Client: The target is a DUF4180 domain-containing protein from Labedella: MESITYGENTVLLVDELGGALSTPDDATTLLEAAFSEHATVVAVPVGRFDPLFFDLSTGFAGEFLQKFVTYRIAIAIVGDISETIAGSAALSAFVVESNRGAHVWFVPDVSAIESLVGRLDPR

The starting nanobody, numbered sequentially along its chain, is: QVQLQESGGGLVQAGGSLRLSCAASGTILSINSKGWYRQAPGKERELVAGILISGSTVYADSVKGRFTISRDNAKNTVYLQMNSLKPEDTAVYYCAVITSSRGGGYKLYYYWGQGTQVTVSS

Modelled complex:
């Protein structure tokens, strides 16, 4: 995994290729990598998730993402989920609400993270 | 080219059962996320049941204990067994396969069947 830095914030870039992310244990593995790299943000390509992760009724997204909130590391979900959003008012509302905060971001590309890191708490 | 063909819909009395089938071509179901969605008139399409790439199954709360999703990888087919049907289950049922982008996983693609009508009378 590579990283990029915006000021005092290091963003850990999860590889595009790899096994499907779908469990809280997968989140713990990413968080361990983030701590090892002193990252404040983990950027995850949308295709690394099992696509049913984005159907909120499964409960997978809630459990996975709560780990990042708990350990105070932001997660950026990078890519286009427009078809999934069109099929779910609940997911659409979750994306809008998440993007107003400082914990979970849905962004079109990695470069969009630069403007969001200012929301993170100072150390 | 991905093609999905649903079958097994129809008219049934409340309390009855139906089994839906979805045969896929142009994709391999065992390596893709797949499931059944439904859309009733005036409502949004909703996930009914899914099979994750890992093989784990998920269900909407409204169908848990009544519906069972399964697959036959040798036939490249996914099934939905629907028991204890209620009038509220009346909808067009769609088979779906979800993939990531071919070039890097930054976009999700849905492939949909044409749908099969399920009508549950009281």
């Amino acid at each position: 995994m590579e990283s990029i830095t915006y000021g005092e914030n290091t963003v850990l870039l999860v590889d595009e290729l790899g096994g499907a992310l779908s469990t809280p244990d997968d989140a713990t593995t990413l968080l361990e990598a983030a701590f090892s790299e002193h990252a404040t943000v983990v950027a995850v390509p949308v295709g690394r998730f099992d696509p049913l992760f984005f159907d909120l009724s499964t409960g997978f997204a809630g459990e996975f993402l709560q780990k990042f909130v708990t350990y105070r590391i932001a997660i950026a979900i990078v890519g286009d989920i427009s078809e999934t959003i069109a099929g779910s008012a609940a997911l659409s509302a979750f994306v809008v609400e998440s993007n107003r905060g400082a914990h979970v971001w849905f962004v079109p590309d990695v470069s969009a993270i630069e403007s969001l890191v200012g929301r993170l708490d100072p150390r | 080219q991905v093609q999905l063909q649903e079958s097994g819909g129809g008219l049934v009395q409340a309390g009855g059962s139906l089994r839906l089938s979805c045969a896929a071509s142009g994709t391999i179901l065992s390596i893709n996320s797949k499931g059944w969605y439904r859309q009733a008139p005036g409502k949004e399409r909703e996930l009914v049941a899914g099979i994750l790439i890992s093989g784990s199954t998920v269900y909407a709360d409204s169908v848990k204990g009544r519906f069972t999703i399964s697959r036959d990888n040798a036939k490249n087919t996914v099934y939905l067994q629907m028991n204890s049907l209620k009038p509220e289950d009346t909808a067009v049922y769609y088979c779906a396969v979800i993939t990531s982008s071919r070039g890097g996983g930054y976009k999700l693609y849905y492939y949909w069947g044409q749908g099969t009508q399920v009508t549950v009378s009281s």

Consultant: The structures and binding effects discussed here, however plausible, are predictions rather than measurements.

Client: What does G105R, in the binder's CDR3, do?

Consultant: It brings a large predicted gain in affinity. The glycine offers only a backbone hydrogen bond to target G47. The arginine gives that up, but lies against target D80 and E83 and forms salt bridges with both. A long, positively charged side chain probably suits this pair of acids. This variant becomes the template, the design on which further replacements are made.

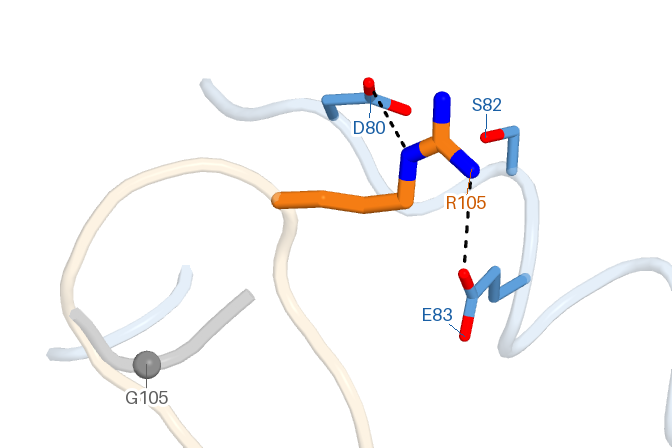
G105R with target D80, S82 and E83, the old binder laid onto the new pose; close-ups show the old side chain gray, the new one orange and target residues blue. Dashes in these pictures mark polar contacts in a single prediction; a bond that most other predictions lack is treated as absent in the text.

Client: And S100L, in the same loop?

Consultant: That is expected to enhance affinity. Serine touches only target P51, whereas leucine also reaches V46 and F54, so it likely covers this hydrophobic patch better. Elsewhere, binder L108 gains a backbone hydrogen bond to target T84, and binder Y110 a hydrogen bond to target D55, while binder R102 and Y106 lose contacts with target G47 and F54, respectively. S100L joins the template.

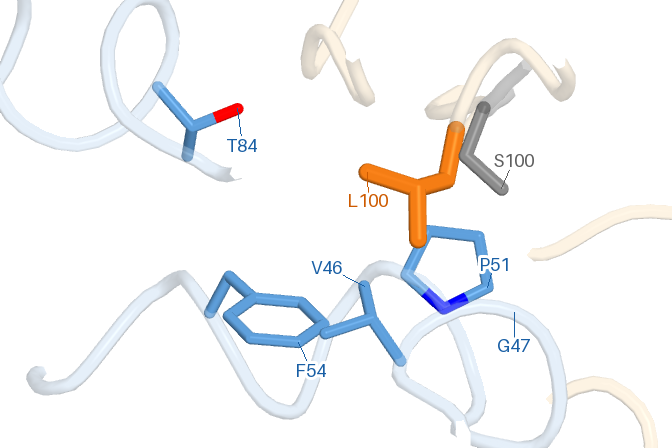
S100L beside target V46, G47, P51, F54 and T84.

Client: What happens with L108F, also in CDR3?

Consultant: A large predicted loss. Phenylalanine rests on target P51 and F54 as leucine does, but the backbone hydrogen bond to target T84 disappears. Other contacts shift too, with binder L100 moving off target V46 and onto G47. The rigid ring may fit this spot poorly and displace its neighbors. L108 stays.

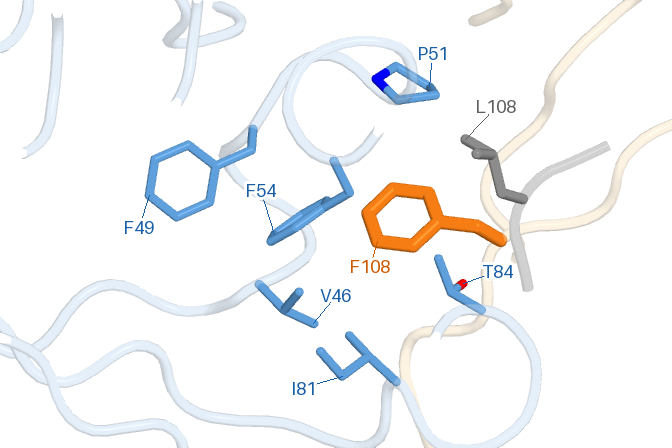
L108F among target V46, F49, P51, F54, I81 and T84.

Client: How does I53N in CDR2 fare?

Consultant: It is predicted to be harmful. Isoleucine lies against target A20 and D50, and its backbone hydrogen-bonds to D50. Asparagine preserves the bond but loses the packing, which suggests that the branched, nonpolar side chain contributes something of its own. The template keeps I53.

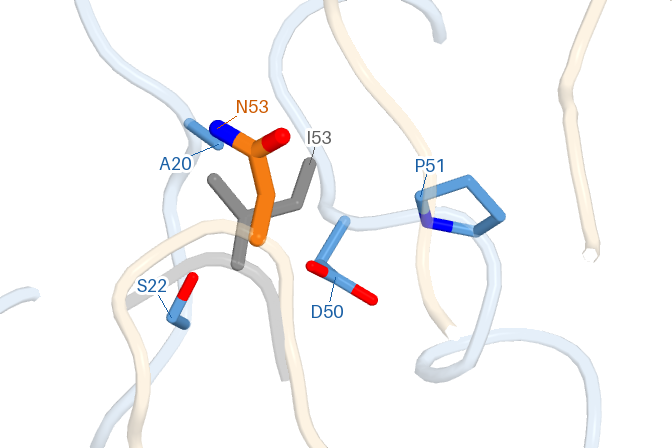
I53N near target A20, S22, D50 and P51.

Client: What about the binder's adjacent position, with L52K?

Consultant: Expect reduced affinity, according to the prediction. Binder L52 nestles against target S22, D50, L52 and F60. Lysine touches all of these and adds a hydrogen bond to the S22 backbone. That bond may not repay the cost of putting a charged group beside the target's greasy L52 and F60. The replacement is not kept.

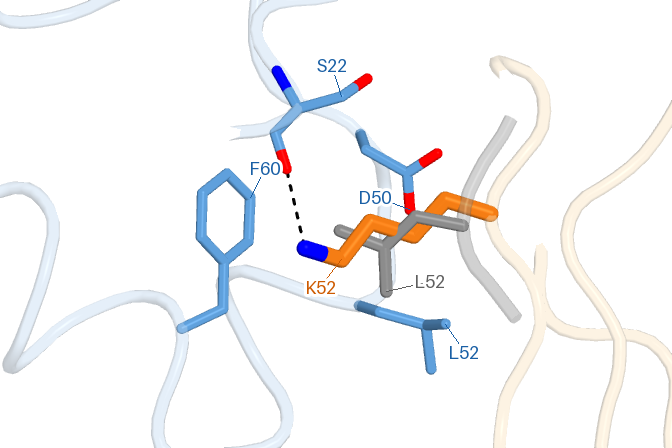
Binder L52K with target S22, D50, L52 and F60.

Client: And I53R?

Consultant: This is a predicted loss. Arginine retains the backbone hydrogen bond to target D50, but trades isoleucine's packing against A20 and D50 for contact with target P51. No salt bridge appears, so a nearby acid does not guarantee a partner for a positive charge. As with asparagine, the missing packing is a plausible cause, and I53 remains.

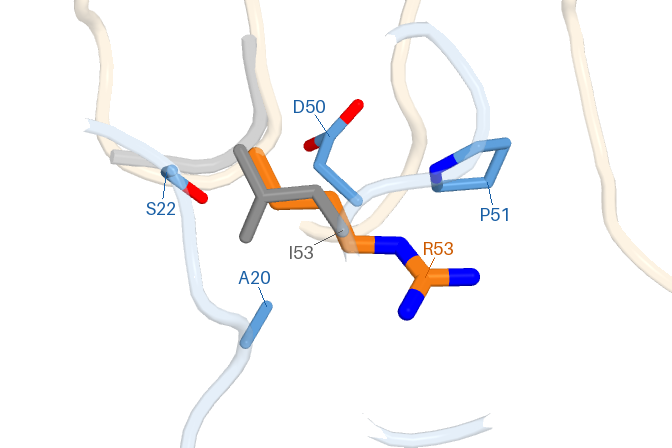
I53R alongside target A20, S22, D50 and P51.

Client: Back in CDR3, what does Y110Q do?

Consultant: It is expected to reduce affinity sharply. In the template, tyrosine hydrogen-bonds to target D55, while glutamine finds no lasting contact with the target. Although glutamine can donate hydrogen bonds, it probably lacks the reach here. Binder L47 and L100 also lose touch with target S57 and V46, respectively. Y110 is retained.

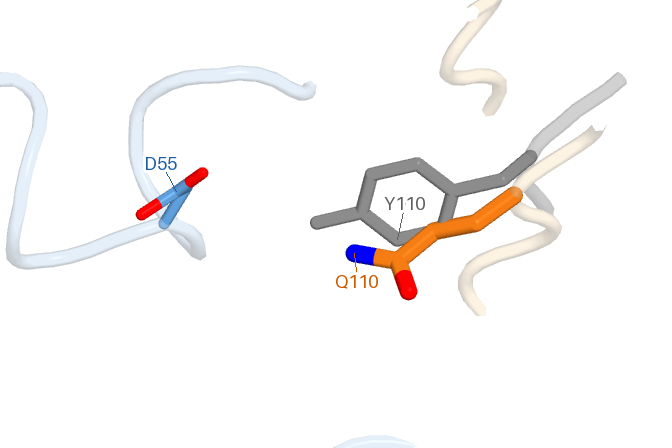
Y110Q with target D55.

Client: What is the outcome for L108Q?

Consultant: It is predicted to be very harmful, and the template is unchanged. Leucine sits on target P51 and F54, but the glutamine variant cannot be placed reliably on the target, so its contacts are unknown. A reasonable guess is that a polar amide is a poor match for that nonpolar surface.

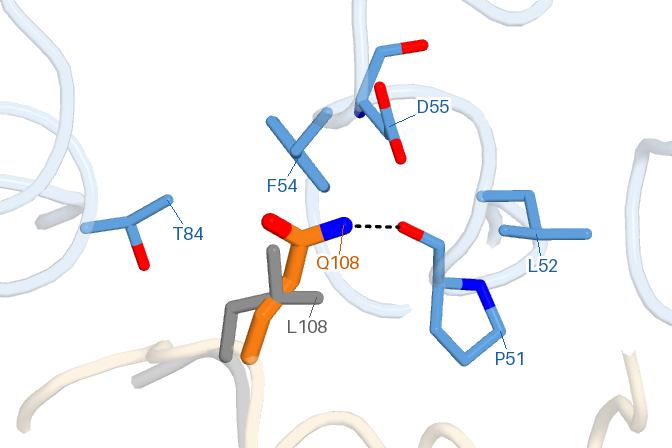
L108Q shown with target P51, L52, F54, D55 and T84.

Client: How about L100F?

Consultant: Affinity is expected to fall. Phenylalanine keeps leucine's contacts with target V46, P51 and F54 and even extends to I81, while binder L47 loses contact with target S57. These contacts do not clearly explain the result, and touching more residues need not mean fitting better. Leucine stays at position 100.

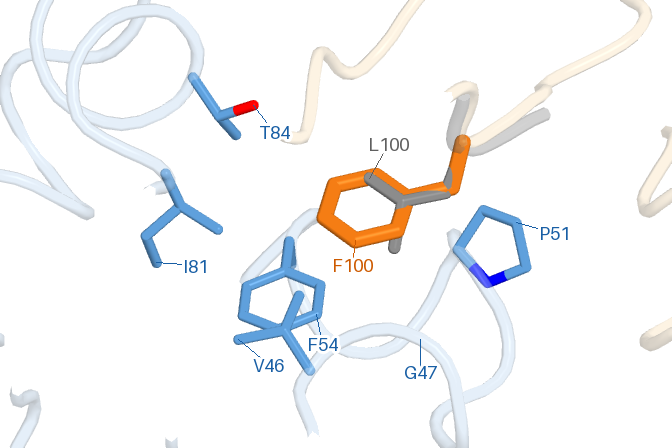
L100F amid target V46, G47, P51, F54, I81 and T84.

Client: And L108H?

Consultant: The prediction is a large loss. Histidine still meets target P51 and F54, but as with phenylalanine, the backbone hydrogen bond to target T84 goes and binder L100 leaves target V46. With two different rings and an amide all faring badly, the site seems to need both the shape and the nonpolar character of leucine, which is kept.

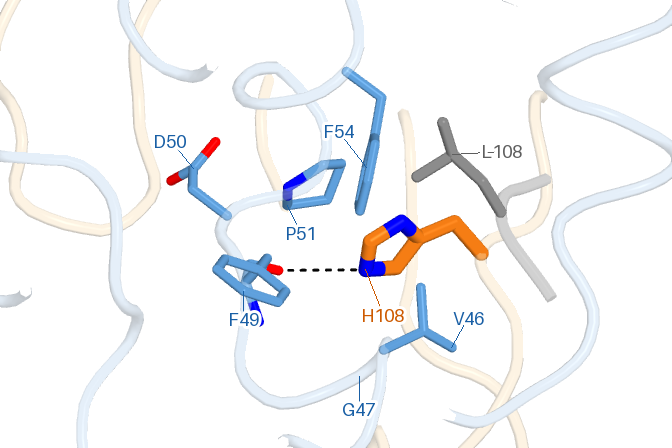
L108H with target V46, G47, F49, D50, P51 and F54, the old binder laid onto the new pose.

Client: What comes of Y110H?

Consultant: It is predicted to be harmful, though less so than glutamine. The hydrogen bond to target D55 is lost, histidine makes no stable contact in its place, and binder L108 slips off target F54. Histidine is aromatic and polar, but presumably too short to stand in for tyrosine. The variant is set aside.

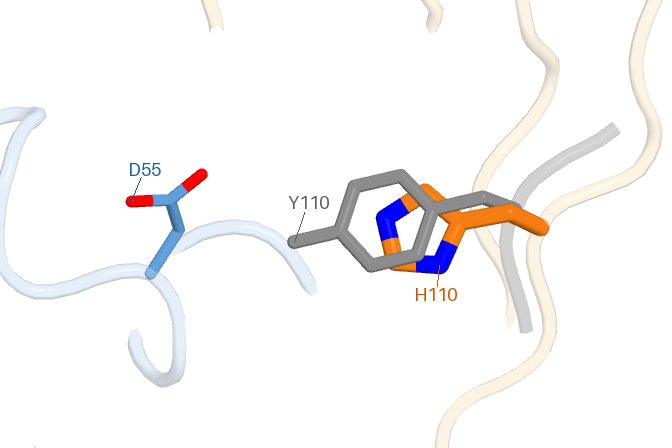
Y110H and target D55.

Client: In CDR2, what does L52Y give?

Consultant: A predicted loss. Tyrosine contacts target S22, D50, L52 and F60, just as leucine does. Binder S54 gains a hydrogen bond to target S22, but binder L47 and L100 part from target S57 and V46. Taken with the lysine result, this suggests that a compact, nonpolar side chain fits best, and the binder keeps its leucine.

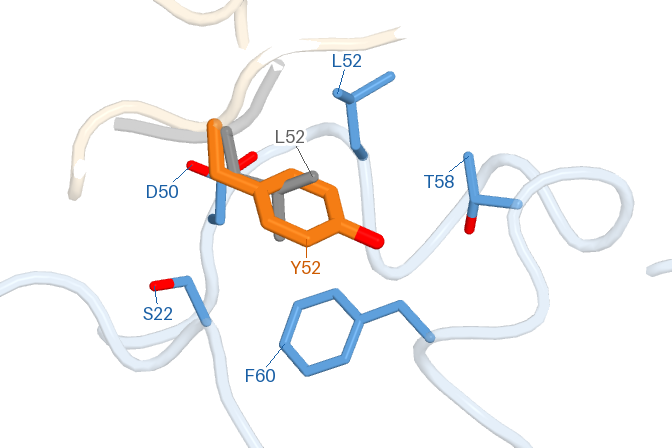
Binder L52Y beside target S22, D50, L52, T58 and F60.

Client: What about S33L, in CDR1?

Consultant: That is expected to reduce affinity greatly. Serine hydrogen-bonds to target D50 and tucks against target L52. The variant has no dependable modelled arrangement, so any explanation is tentative, but leucine lacks the hydroxyl for that bond and may be too bulky for the space. S33 stays.

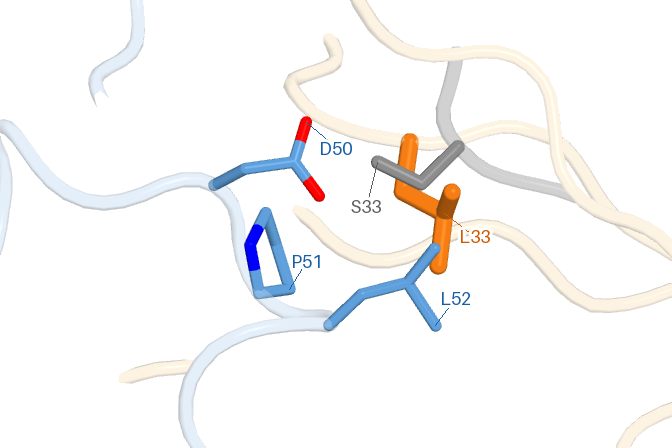
S33L with target D50, P51 and L52.

Client: And G50D, in the binder's CDR2?

Consultant: It is predicted to be strongly harmful. The glycine has no persistent target contact, and the variant's position on the target is uncertain, so contacts cannot account for the effect. Possibly there is no room for a side chain, or a negative charge is unwelcome near an acidic target surface. The template retains glycine.

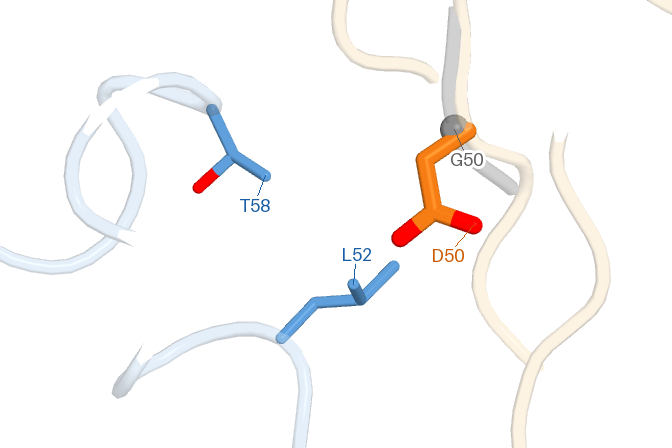
Binder G50D with target L52 and T58, the variant laid onto the earlier design's pose.

Client: How does Y110V compare with the template?

Consultant: It shows a large predicted loss and is dropped. Valine cannot replace tyrosine's hydrogen bond to target D55 and settles on nothing else. A new bond between binder S54 and target S22 evidently does not compensate. Every replacement at this position loses the link to D55, which points to the value of tyrosine's far-reaching hydroxyl.

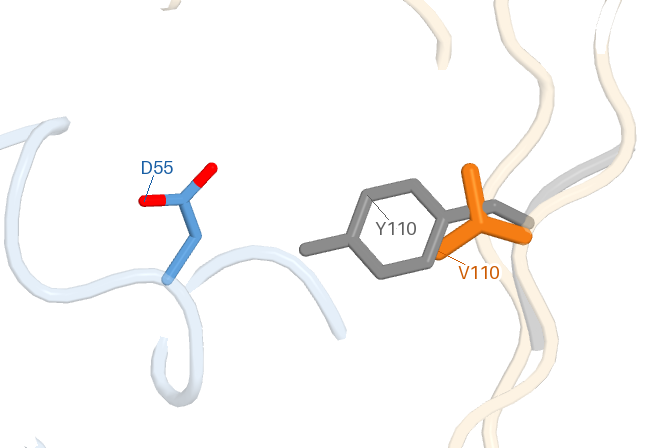
Y110V shown with target D55.

Client: What does Y106W do in CDR3?

Consultant: It is predicted to be helpful. Tryptophan keeps tyrosine's packing against target V46 and G47, along with the backbone hydrogen bonds to target D80 and T84, and it also reaches target G79. In CDR2, binder I53 and S54 gain hydrogen bonds to target S22. The benefit may come from the broader ring, those added bonds, or both. Y106W enters the template.

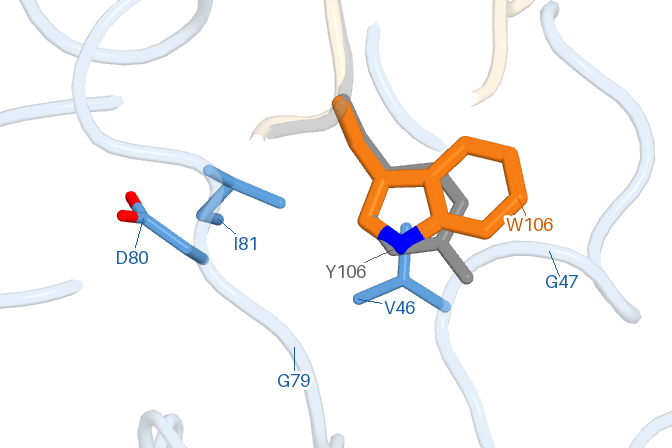
Y106W beside target V46, G47, G79, D80 and I81.

Client: And V58Q, in CDR2?

Consultant: Affinity is expected to drop steeply. Valine sits against target T58, whereas glutamine only grazes T58 and E63. A short, branched side chain probably makes a snug contact that the longer, flexible amide cannot reproduce. V58 is kept.

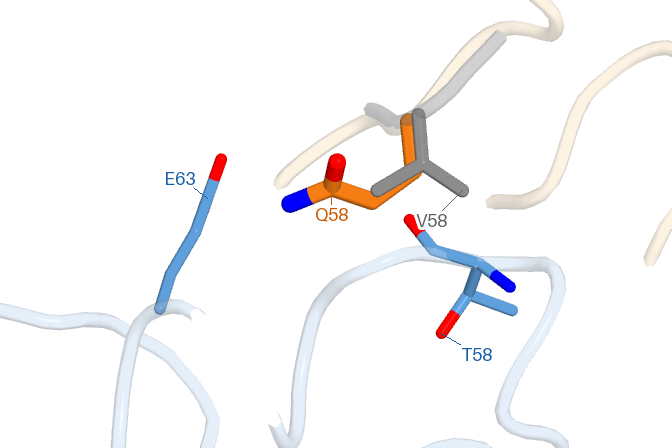
Binder V58Q near target T58 and E63.

Client: Which design comes out best overall?

Consultant: G105R+S100L+Y106W, with a large predicted gain over the start and a confidently modelled interface. Its sequence is: QVQLQESGGGLVQAGGSLRLSCAASGTILSINSKGWYRQAPGKERELVAGILISGSTVYADSVKGRFTISRDNAKNTVYLQMNSLKPEDTAVYYCAVITLSRGGRWKLYYYWGQGTQVTVSS

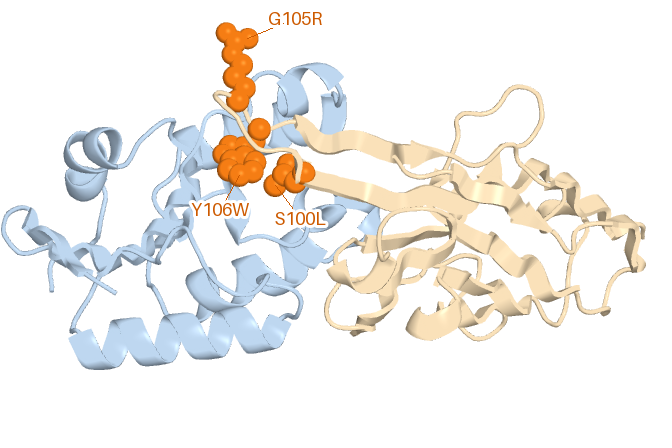
The whole final complex, with the target pale blue, the binder pale orange and the side chains of G105R+S100L+Y106W as orange spheres.

Client: So what does this target want from a binder?

Consultant: The predictions favor a CDR3 that serves both a hydrophobic patch and the acids around it. Leucines at binder positions 100 and 108 cover target P51 and F54, and tryptophan at 106 spreads over target V46, G47 and G79. Arginine at 105 pairs with target D80 and E83, while tyrosine at 110 joins the binder's framework Y37 in hydrogen-bonding to target D55.

In the other loops, they favor a small hydrogen-bond donor at binder position 33 for target D50, glycine at binder position 50, and branched, nonpolar side chains at 52, 53 and 58.

They argue against rings at 100 or 108, a polar amide at 108, shorter side chains at 110, bulk at 33, an acid at 50, and polar or charged replacements at 52, 53 and 58. Added size or charge is favored only where it finds a matching partner and still fits the site.